Student: How does a nanobody grip a mostly helical surface where greasy side chains sit among acidic ones? It has to cover the hydrocarbon without stranding charges away from water. The target is a Bacteroidota RelE/ParE family toxin from a type II toxin-antitoxin system.

Target sequence: MRVNWSKAALSQLEKALDFISGQGFIDYAIEVEDGIVSRIENLPENYNIYPIDKYKNGNDGSFRAFEFNEYRVSYRIKKSEIKILRIRHTSRKPLNY

Starting nanobody: QVQLVESGGGLVQAGGSLRLSCVVSGSIFSIYLMGWYRQAPGKQRELVAAINSNGLTYYVDSVKGRFTISKDNAKKTVYLQMNSLKPEDTADYFCNLLVLSSNAERVWGQGTQVTVSS

Computed backbone of the complex, before any changes:
């Protein structure tokens, strides 16, 4: 089982890191990046330890999410892959999808 | 596949200067949060300096005013200019960067040794 990032998730991580580092918090930007990426890399072995994503309309149980340092990472479990769908700051109004 | 190659380390007298280079090779779309780390024998690796995509910089207090991080996007190179070197700066220096391509991956170089003699 492999991990695939959507273009949206990559862009959202980039924008989050640029925002944090642009405020002068480069140490924290690195912590956020490391924490998110390491949890994503661990998903192939532990994909079902995180809750079902309550913001996914019509969720058949394959859409899950975790939160780290005020960021919510949404992913989908498929037969041969885990797809990273979006990364959003938890202070923003949640969007259903 | 992204690779980092550091160069510019060596032996220098206290008060001297060195310029480290970190050349990025491979197919990449974006490079974010570039940094220099150092590791002295028996110590943990520490962040020394970092630069974001917009050119904003960070320095650990012990090197402020002495070290300057910069980048040249056209040459895919990150630099660390080290002035007024002290024996305490002796370490193996590593560059590191976040690559956003088909995956998000933090890539490390193999390091370059800096030795500052008193």
């Amino acid at each position: 089982m492999r991990v695939n990032w959507s273009k949206a998730a990559l862009s959202q991580l980039e924008k989050a890191l640029d925002f944090i580092s642009g405020q002068g918090f480069i140490d924290y930007a690195i912590e956020v990046e490391d924490g998110i990426v390491s949890r994503i890399e661990n998903l192939p072995e532990n994909y079902n330890i995180y809750p079902i994503d309550k913001y996914k309309n019509g969720n058949d149980g394959s859409f899950r999410a975790f939160e780290f340092n005020e960021y919510r990472v949404s992913y989908r479990i498929k037969k041969s892959e885990i797809k990273i769908l979006r990364i959003r700051h938890t202070s923003r109004k949640p969007l259903n999808y | 596949q992204v690779q980092l190659v550091e160069s510019g380390g060596g032996l220098v007298q206290a008060g001297g200067s060195l310029r480290l280079s970190c050349v990025v090779s491979g197919s990449i779309f974006s490079i974010y949060l570039m940094g220099w780390y150092r590791q002295a024998p028996g110590k943990q690796r520490e962040l020394v300096a970092a630069i974001n995509s917009n050119g904003l910089t960070y320095y650990v207090d012990s090197v402020k005013g002495r070290f300057t991080i910069s980048k040249d996007n056209a040459k895919k190179t990150v630099y660390l200019q080290m002035n007024s070197l002290k024996p305490e700066d002796t370490a193996d220096y590593f560059c590191n960067l976040l690559v956003l391509s088909s995956n998000a991956e933090r890539v490390w170089g193999q390091g370059t040794q800096v030795t500052v003699s008193s």

Tutor: Each verdict on binding here comes from how a structure prediction model rates the interface, so structures and outcomes alike are computed, not measured. Numbering runs sequentially along each chain, with no antibody scheme. Every mutation is in the binder and is compared with the parent sequence, the best design so far.

Student: Arg106 in CDR3 forms salt bridges with the target's Glu33 and Asp34. What does Arg106→Asp do?

Tutor: Computed binding goes down, and the mutant cannot be placed reliably on the target. A carboxylate facing acidic residues probably turns attraction into repulsion.

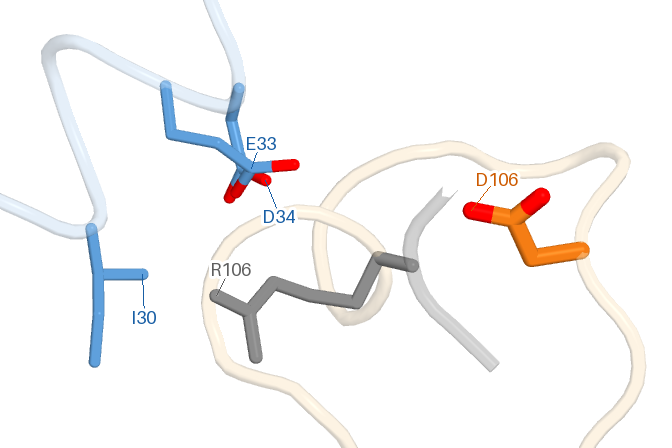
Arg106→Asp laid onto the parent's pose near the target's Ile30, Glu33 and Asp34, with the old side chain gray, the new one orange and target residues blue. The close-ups each come from a single predicted structure, whose polar contacts are dashed; the description keeps to bonds found in a majority of the models.

Student: Ser102, also in CDR3, only grazes the target's Trp5 and Leu10. What about Ser102→Tyr?

Tutor: The predicted effect is neutral. Tyrosine brushes the same residues just as lightly, so its ring apparently finds little to cover. The parent sequence stays.

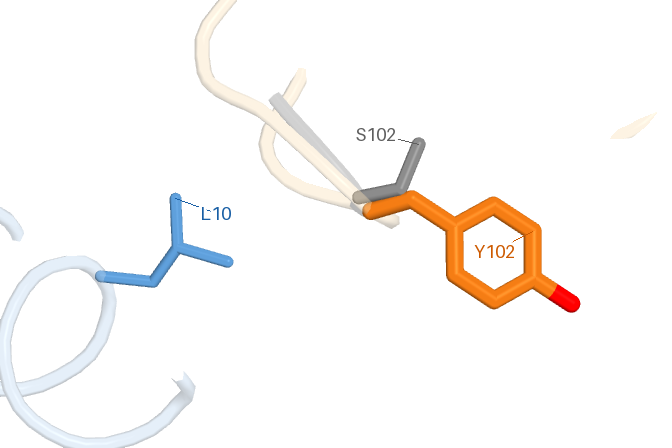
Ser102→Tyr beside the target's Leu10.

Student: Leu56 in CDR2 rests against the target's Gly22. How does Leu56→Lys fare?

Tutor: Computed binding holds about level. Lysine makes only a glancing contact with Gly22, and the binder's Tyr32 loses its packing against the target's Asp18. Neither contact seems decisive.

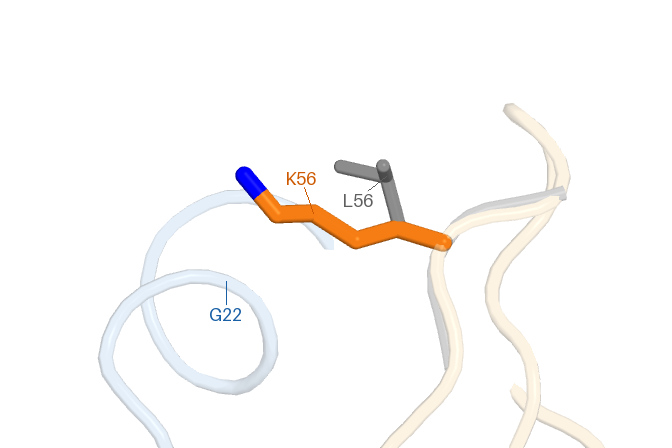
Leu56→Lys near the target's Gly22, with the old binder laid onto the new pose.

Student: Back at the arginine paired with the target's Glu33 and Asp34, what happens with Arg106→Lys?

Tutor: The predicted effect is positive, and this mutant becomes the parent sequence. Lysine keeps the salt bridges and also lies against Glu33. Taken with the aspartate result, this suggests that positive charge matters here, and that the slimmer lysine delivers it with a better fit.

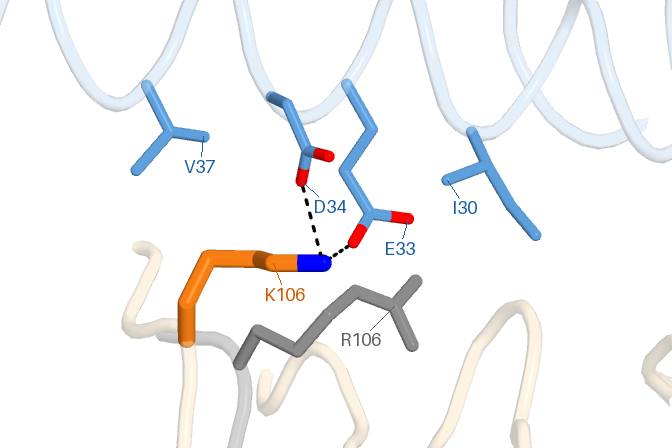
Arg106→Lys with the target's Ile30, Glu33, Asp34 and Val37.

Student: Leu98 in CDR3 leans on the target's Glu33. What comes of Leu98→Glu?

Tutor: Computed binding goes down sharply, and no dependable pose emerges. The likely cause is a negative charge pressed against Glu33, where it would be both repelled and partly cut off from water.

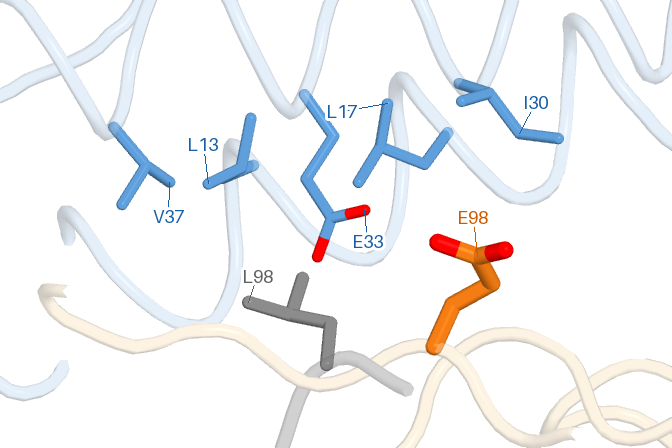
Leu98→Glu among the target's Leu13, Leu17, Ile30, Glu33 and Val37.

Student: Thr57 in CDR2 just skims the target's Ile26. And Thr57→Met?

Tutor: There is no real change in computed binding. Methionine is longer and greasier, yet its contact with Ile26 is equally faint. This position is probably poorly placed to use extra hydrocarbon.

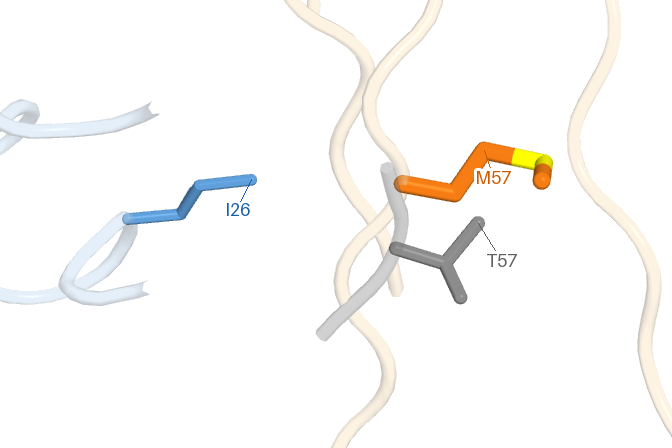
Thr57→Met near the target's Ile26.

Student: The parent sequence still has Leu56 against the target's Gly22. How does Leu56→Ile compare?

Tutor: The predicted effect is negligible, so leucine stays. Isoleucine covers Gly22 too. Glycine offers no side chain to fit around, which may explain why leucine, isoleucine and lysine serve about equally.

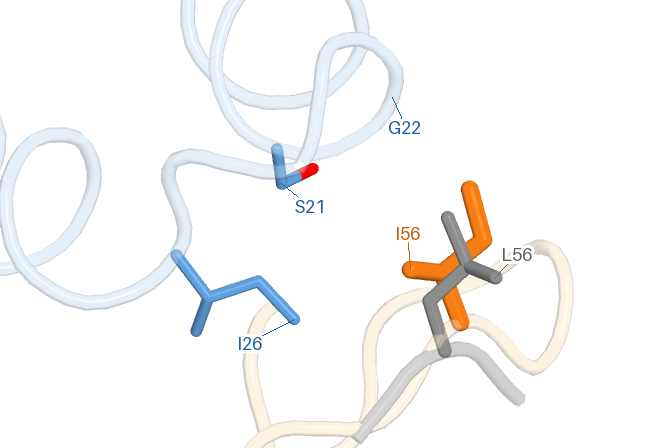
Leu56→Ile with the target's Ser21, Gly22 and Ile26.

Student: What about the same swap at the leucine touching the target's Glu33, Leu98→Ile?

Tutor: The predicted effect is strongly negative, and the binder's placement becomes uncertain. Charge cannot be the reason, and the contacts don't settle it. Isoleucine branches closer to the backbone, which might crowd its neighbours or disturb the base of CDR3.

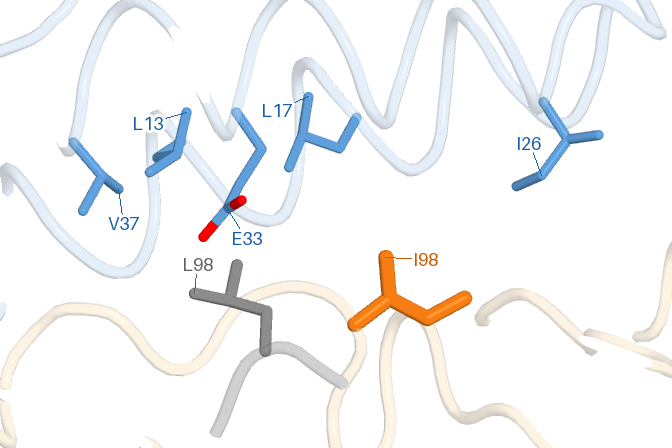
Leu98→Ile among the target's Leu13, Leu17, Ile26, Glu33 and Val37.

Student: Staying with that leucine and its contact with the target's Glu33, what does Leu98→Arg give?

Tutor: Computed binding goes up, and Arg98 joins Lys106 in the parent sequence. Arginine lies along the target's Ile30 and Glu33 and forms salt bridges with Glu33 and Asp34. It plausibly suits this mixed surface because its stem supplies hydrocarbon while its tip meets the acids.

Other contacts shift as well. The binder's Leu33 trades the target's Ala29 for Ile26, while the binder's Tyr32 and Asn52 stop packing against the target's Asp18 and Ser21, respectively.

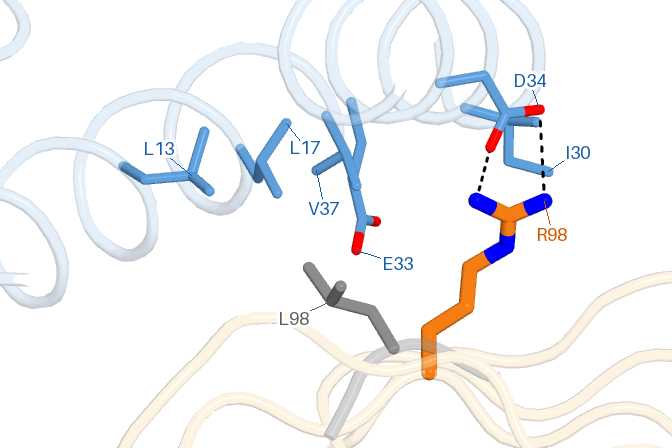
Leu98→Arg with the target's Leu13, Leu17, Ile30, Glu33, Asp34 and Val37.

Student: Tyr58 in CDR2 lies across the target's Ile26 and Asp27. What is the verdict on Tyr58→Lys?

Tutor: Computed binding goes down steeply, with no trustworthy pose. Lysine could in principle pair with Asp27, but a flexible chain probably cannot replace a broad ring over Ile26. A nearby acid is not enough to make a positive charge useful.

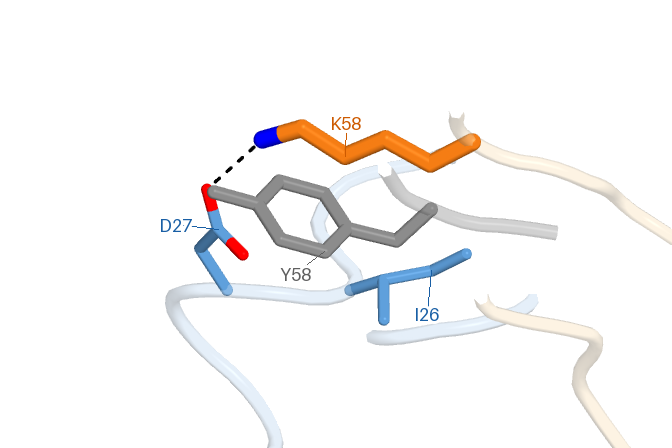
Tyr58→Lys beside the target's Ile26 and Asp27.

Student: Tyr32 in CDR1 now sits against the target's Leu17. What follows from Tyr32→Gly?

Tutor: A large negative effect is predicted, and the complex has no well-defined arrangement. Removing the side chain presumably uncovers Leu17, and glycine may also loosen the loop.

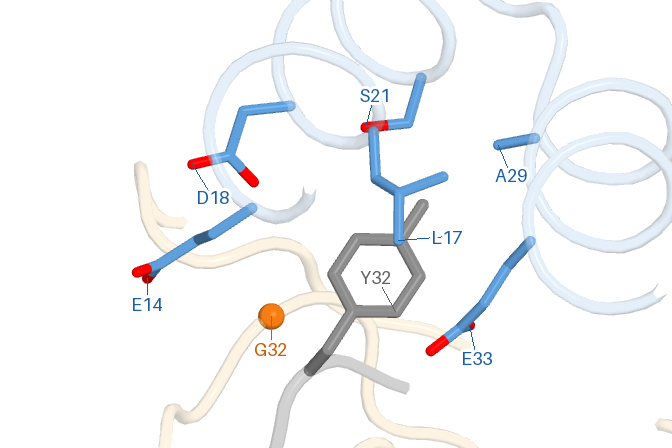
Tyr32→Gly near the target's Glu14, Leu17, Asp18, Ser21, Ala29 and Glu33.

Student: Its neighbour in the binder, Leu33, contacts the target's Ile26 and Ile30. How about Leu33→Asp?

Tutor: Computed binding goes down a long way, and the model cannot settle on a pose. Aspartate would likely give up water to sit against isoleucines that offer no polar partner in return.

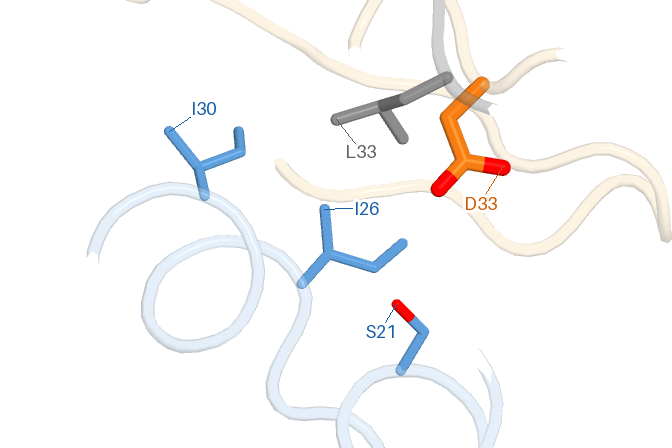
Leu33→Asp laid onto the parent's pose near the target's Ser21, Ile26 and Ile30.

Student: Asn103 in CDR3 rests on the target's Trp5. What does Asn103→Leu do?

Tutor: The predicted effect is heavily negative. Leucine does reach the target's Trp5, Leu10 and Leu13, and the binder's Asn52 gains a hydrogen bond to the backbone of the target's Ser21. But the binder's Ala104 loses Trp5, and Arg98 stops packing against the target's Glu33. Perhaps accommodating leucine displaces the rest of CDR3, so a local gain costs the loop its fit.

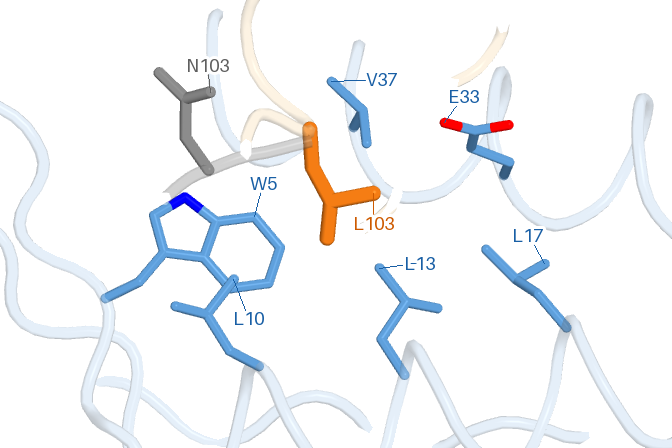
Asn103→Leu near the target's Trp5, Leu10, Leu13 and Glu33, with the old binder laid onto the new pose.

Student: Returning to the tyrosine over the target's Ile26 and Asp27, what about Tyr58→Asn?

Tutor: Computed binding goes down substantially. Asparagine still meets Ile26 but not Asp27, and the binder's framework residue Leu47 loses contact with the target's Ile30. Together with lysine, this suggests that the breadth of the ring helps seat this side of the binder.

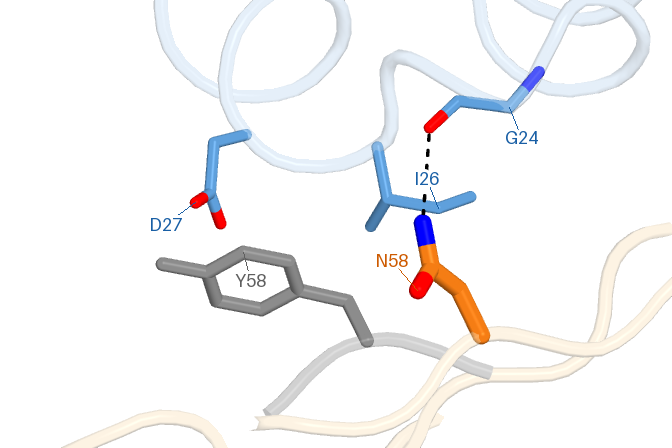
Tyr58→Asn with the target's Gly24, Ile26 and Asp27.

Student: And for the tyrosine against the target's Leu17, how does Tyr32→Ile turn out?

Tutor: It has a large negative predicted effect and leaves the pose unresolved. With glycine also faring badly, the position seems to need more than a greasy group, perhaps tyrosine's reach, flat shape or hydroxyl.

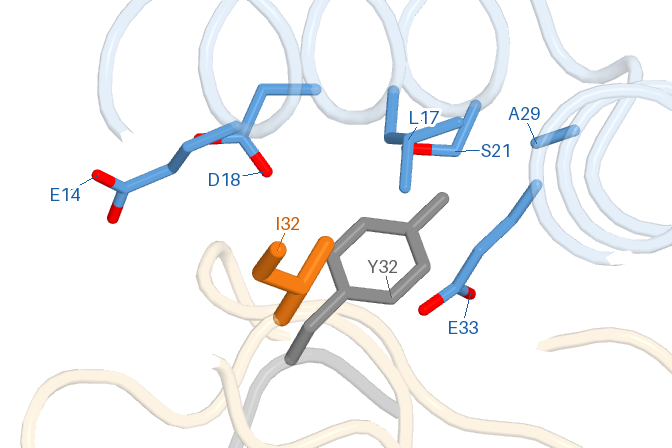
Tyr32→Ile near the target's Glu14, Leu17, Asp18, Ser21, Ala29 and Glu33.

Student: Leu100 in CDR3 contacts the target's Glu14. What happens with Leu100→Phe?

Tutor: Computed binding goes up, so Phe100 is carried into the parent sequence. The ring keeps the Glu14 contact and extends to the target's Leu13, while the binder's Ser30 gains a hydrogen bond to Glu14. The larger side chain probably covers more of the helix's nonpolar surface.

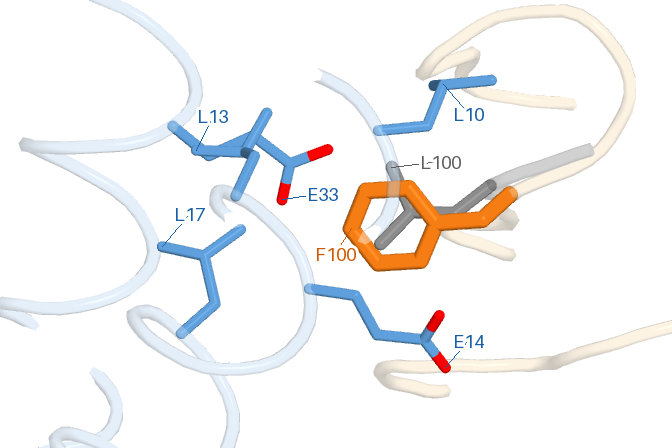
Leu100→Phe with the target's Leu10, Leu13, Glu14, Leu17 and Glu33.

Student: With that phenylalanine against the target's Leu13 and Glu14, what does Phe100→Arg bring?

Tutor: The effect is predicted to be strongly negative. Arginine lies against Glu14 and forms a salt bridge with it, but gives up Leu13. The binder's Ser30 loses its hydrogen bond to Glu14, and its Asn52 loses contact with the target's Ile26. Nonpolar coverage appears to be worth more here than an ion pair.

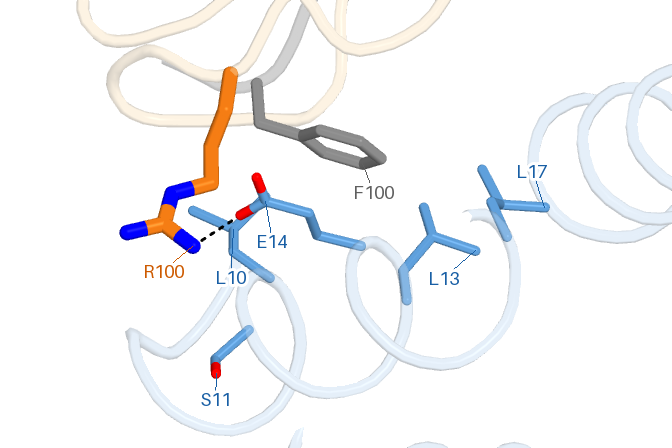
Phe100→Arg with the target's Leu10, Ser11, Leu13, Glu14 and Leu17.

Student: Glu105 in CDR3 makes no lasting contact with the target. What about Glu105→Arg?

Tutor: Computed binding is essentially unchanged. Arginine finds no steady partner either, and the binder's Asn52 slips off the target's Ile26. Positive charge seems to help only where it can reach an acid.

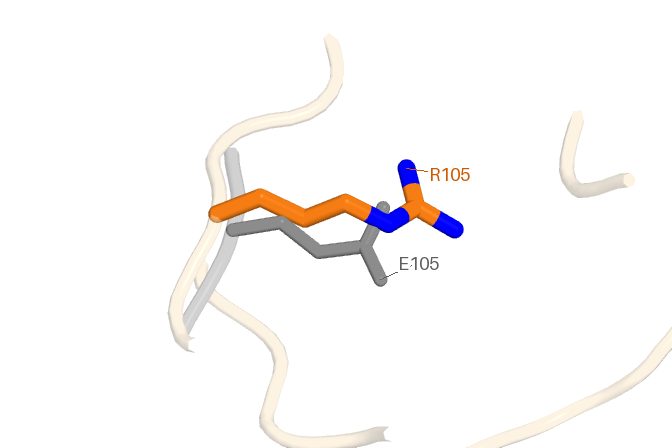
Close-up of Glu105→Arg, with no target residue near enough to be drawn.

Student: Phe29 in CDR1 also lacks a consistent target contact. How does Phe29→Ser fare?

Tutor: The predicted effect is about nil, and the parent sequence stands. Serine stays clear of the target too, so this ring apparently adds little to the interface.

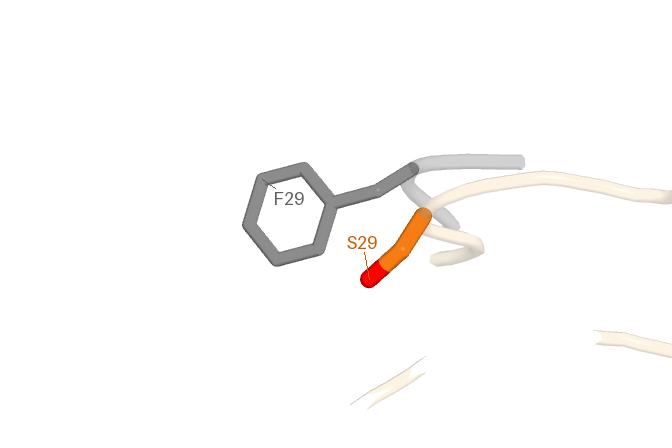
Close-up of Phe29→Ser, with no target residue close enough to show.

Student: Which design comes out best overall?

Tutor: The one carrying Leu98→Arg/Leu100→Phe/Arg106→Lys. Its computed binding is far above that of the starting nanobody, and its interface is predicted with confidence.

Final sequence: QVQLVESGGGLVQAGGSLRLSCVVSGSIFSIYLMGWYRQAPGKQRELVAAINSNGLTYYVDSVKGRFTISKDNAKKTVYLQMNSLKPEDTADYFCNLRVFSSNAEKVWGQGTQVTVSS

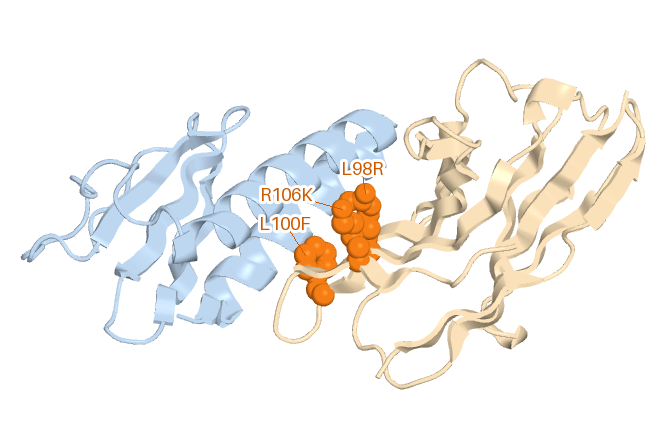
The whole final complex, with the target pale blue, the binder pale orange and the side chains that differ from the start as orange spheres.

Student: So what does this target want from a binder?

Tutor: The predictions favor long, positively charged side chains facing the target's Glu33 and Asp34. In the final model, the binder's Arg98 pairs with both while lying along the target's Ile30, and Lys106 pairs with Asp34.

They also favor well-shaped cover for the target's hydrophobic residues: Phe100 on Leu13, Tyr32 on Leu17, Tyr58 on Ile26, and the binder's Leu33 on Ile26 and Ile30. Asn103 and Ala104 are best left against the target's Trp5. Binder positions 29, 56, 57, 102 and 105 tolerate the changes tried without a predicted gain.

The predictions argue against acids at binder positions 33, 98 and 106, isoleucine at 98, leucine at 103, and giving up the rings at 32, 58 or 100, even for a possible salt bridge.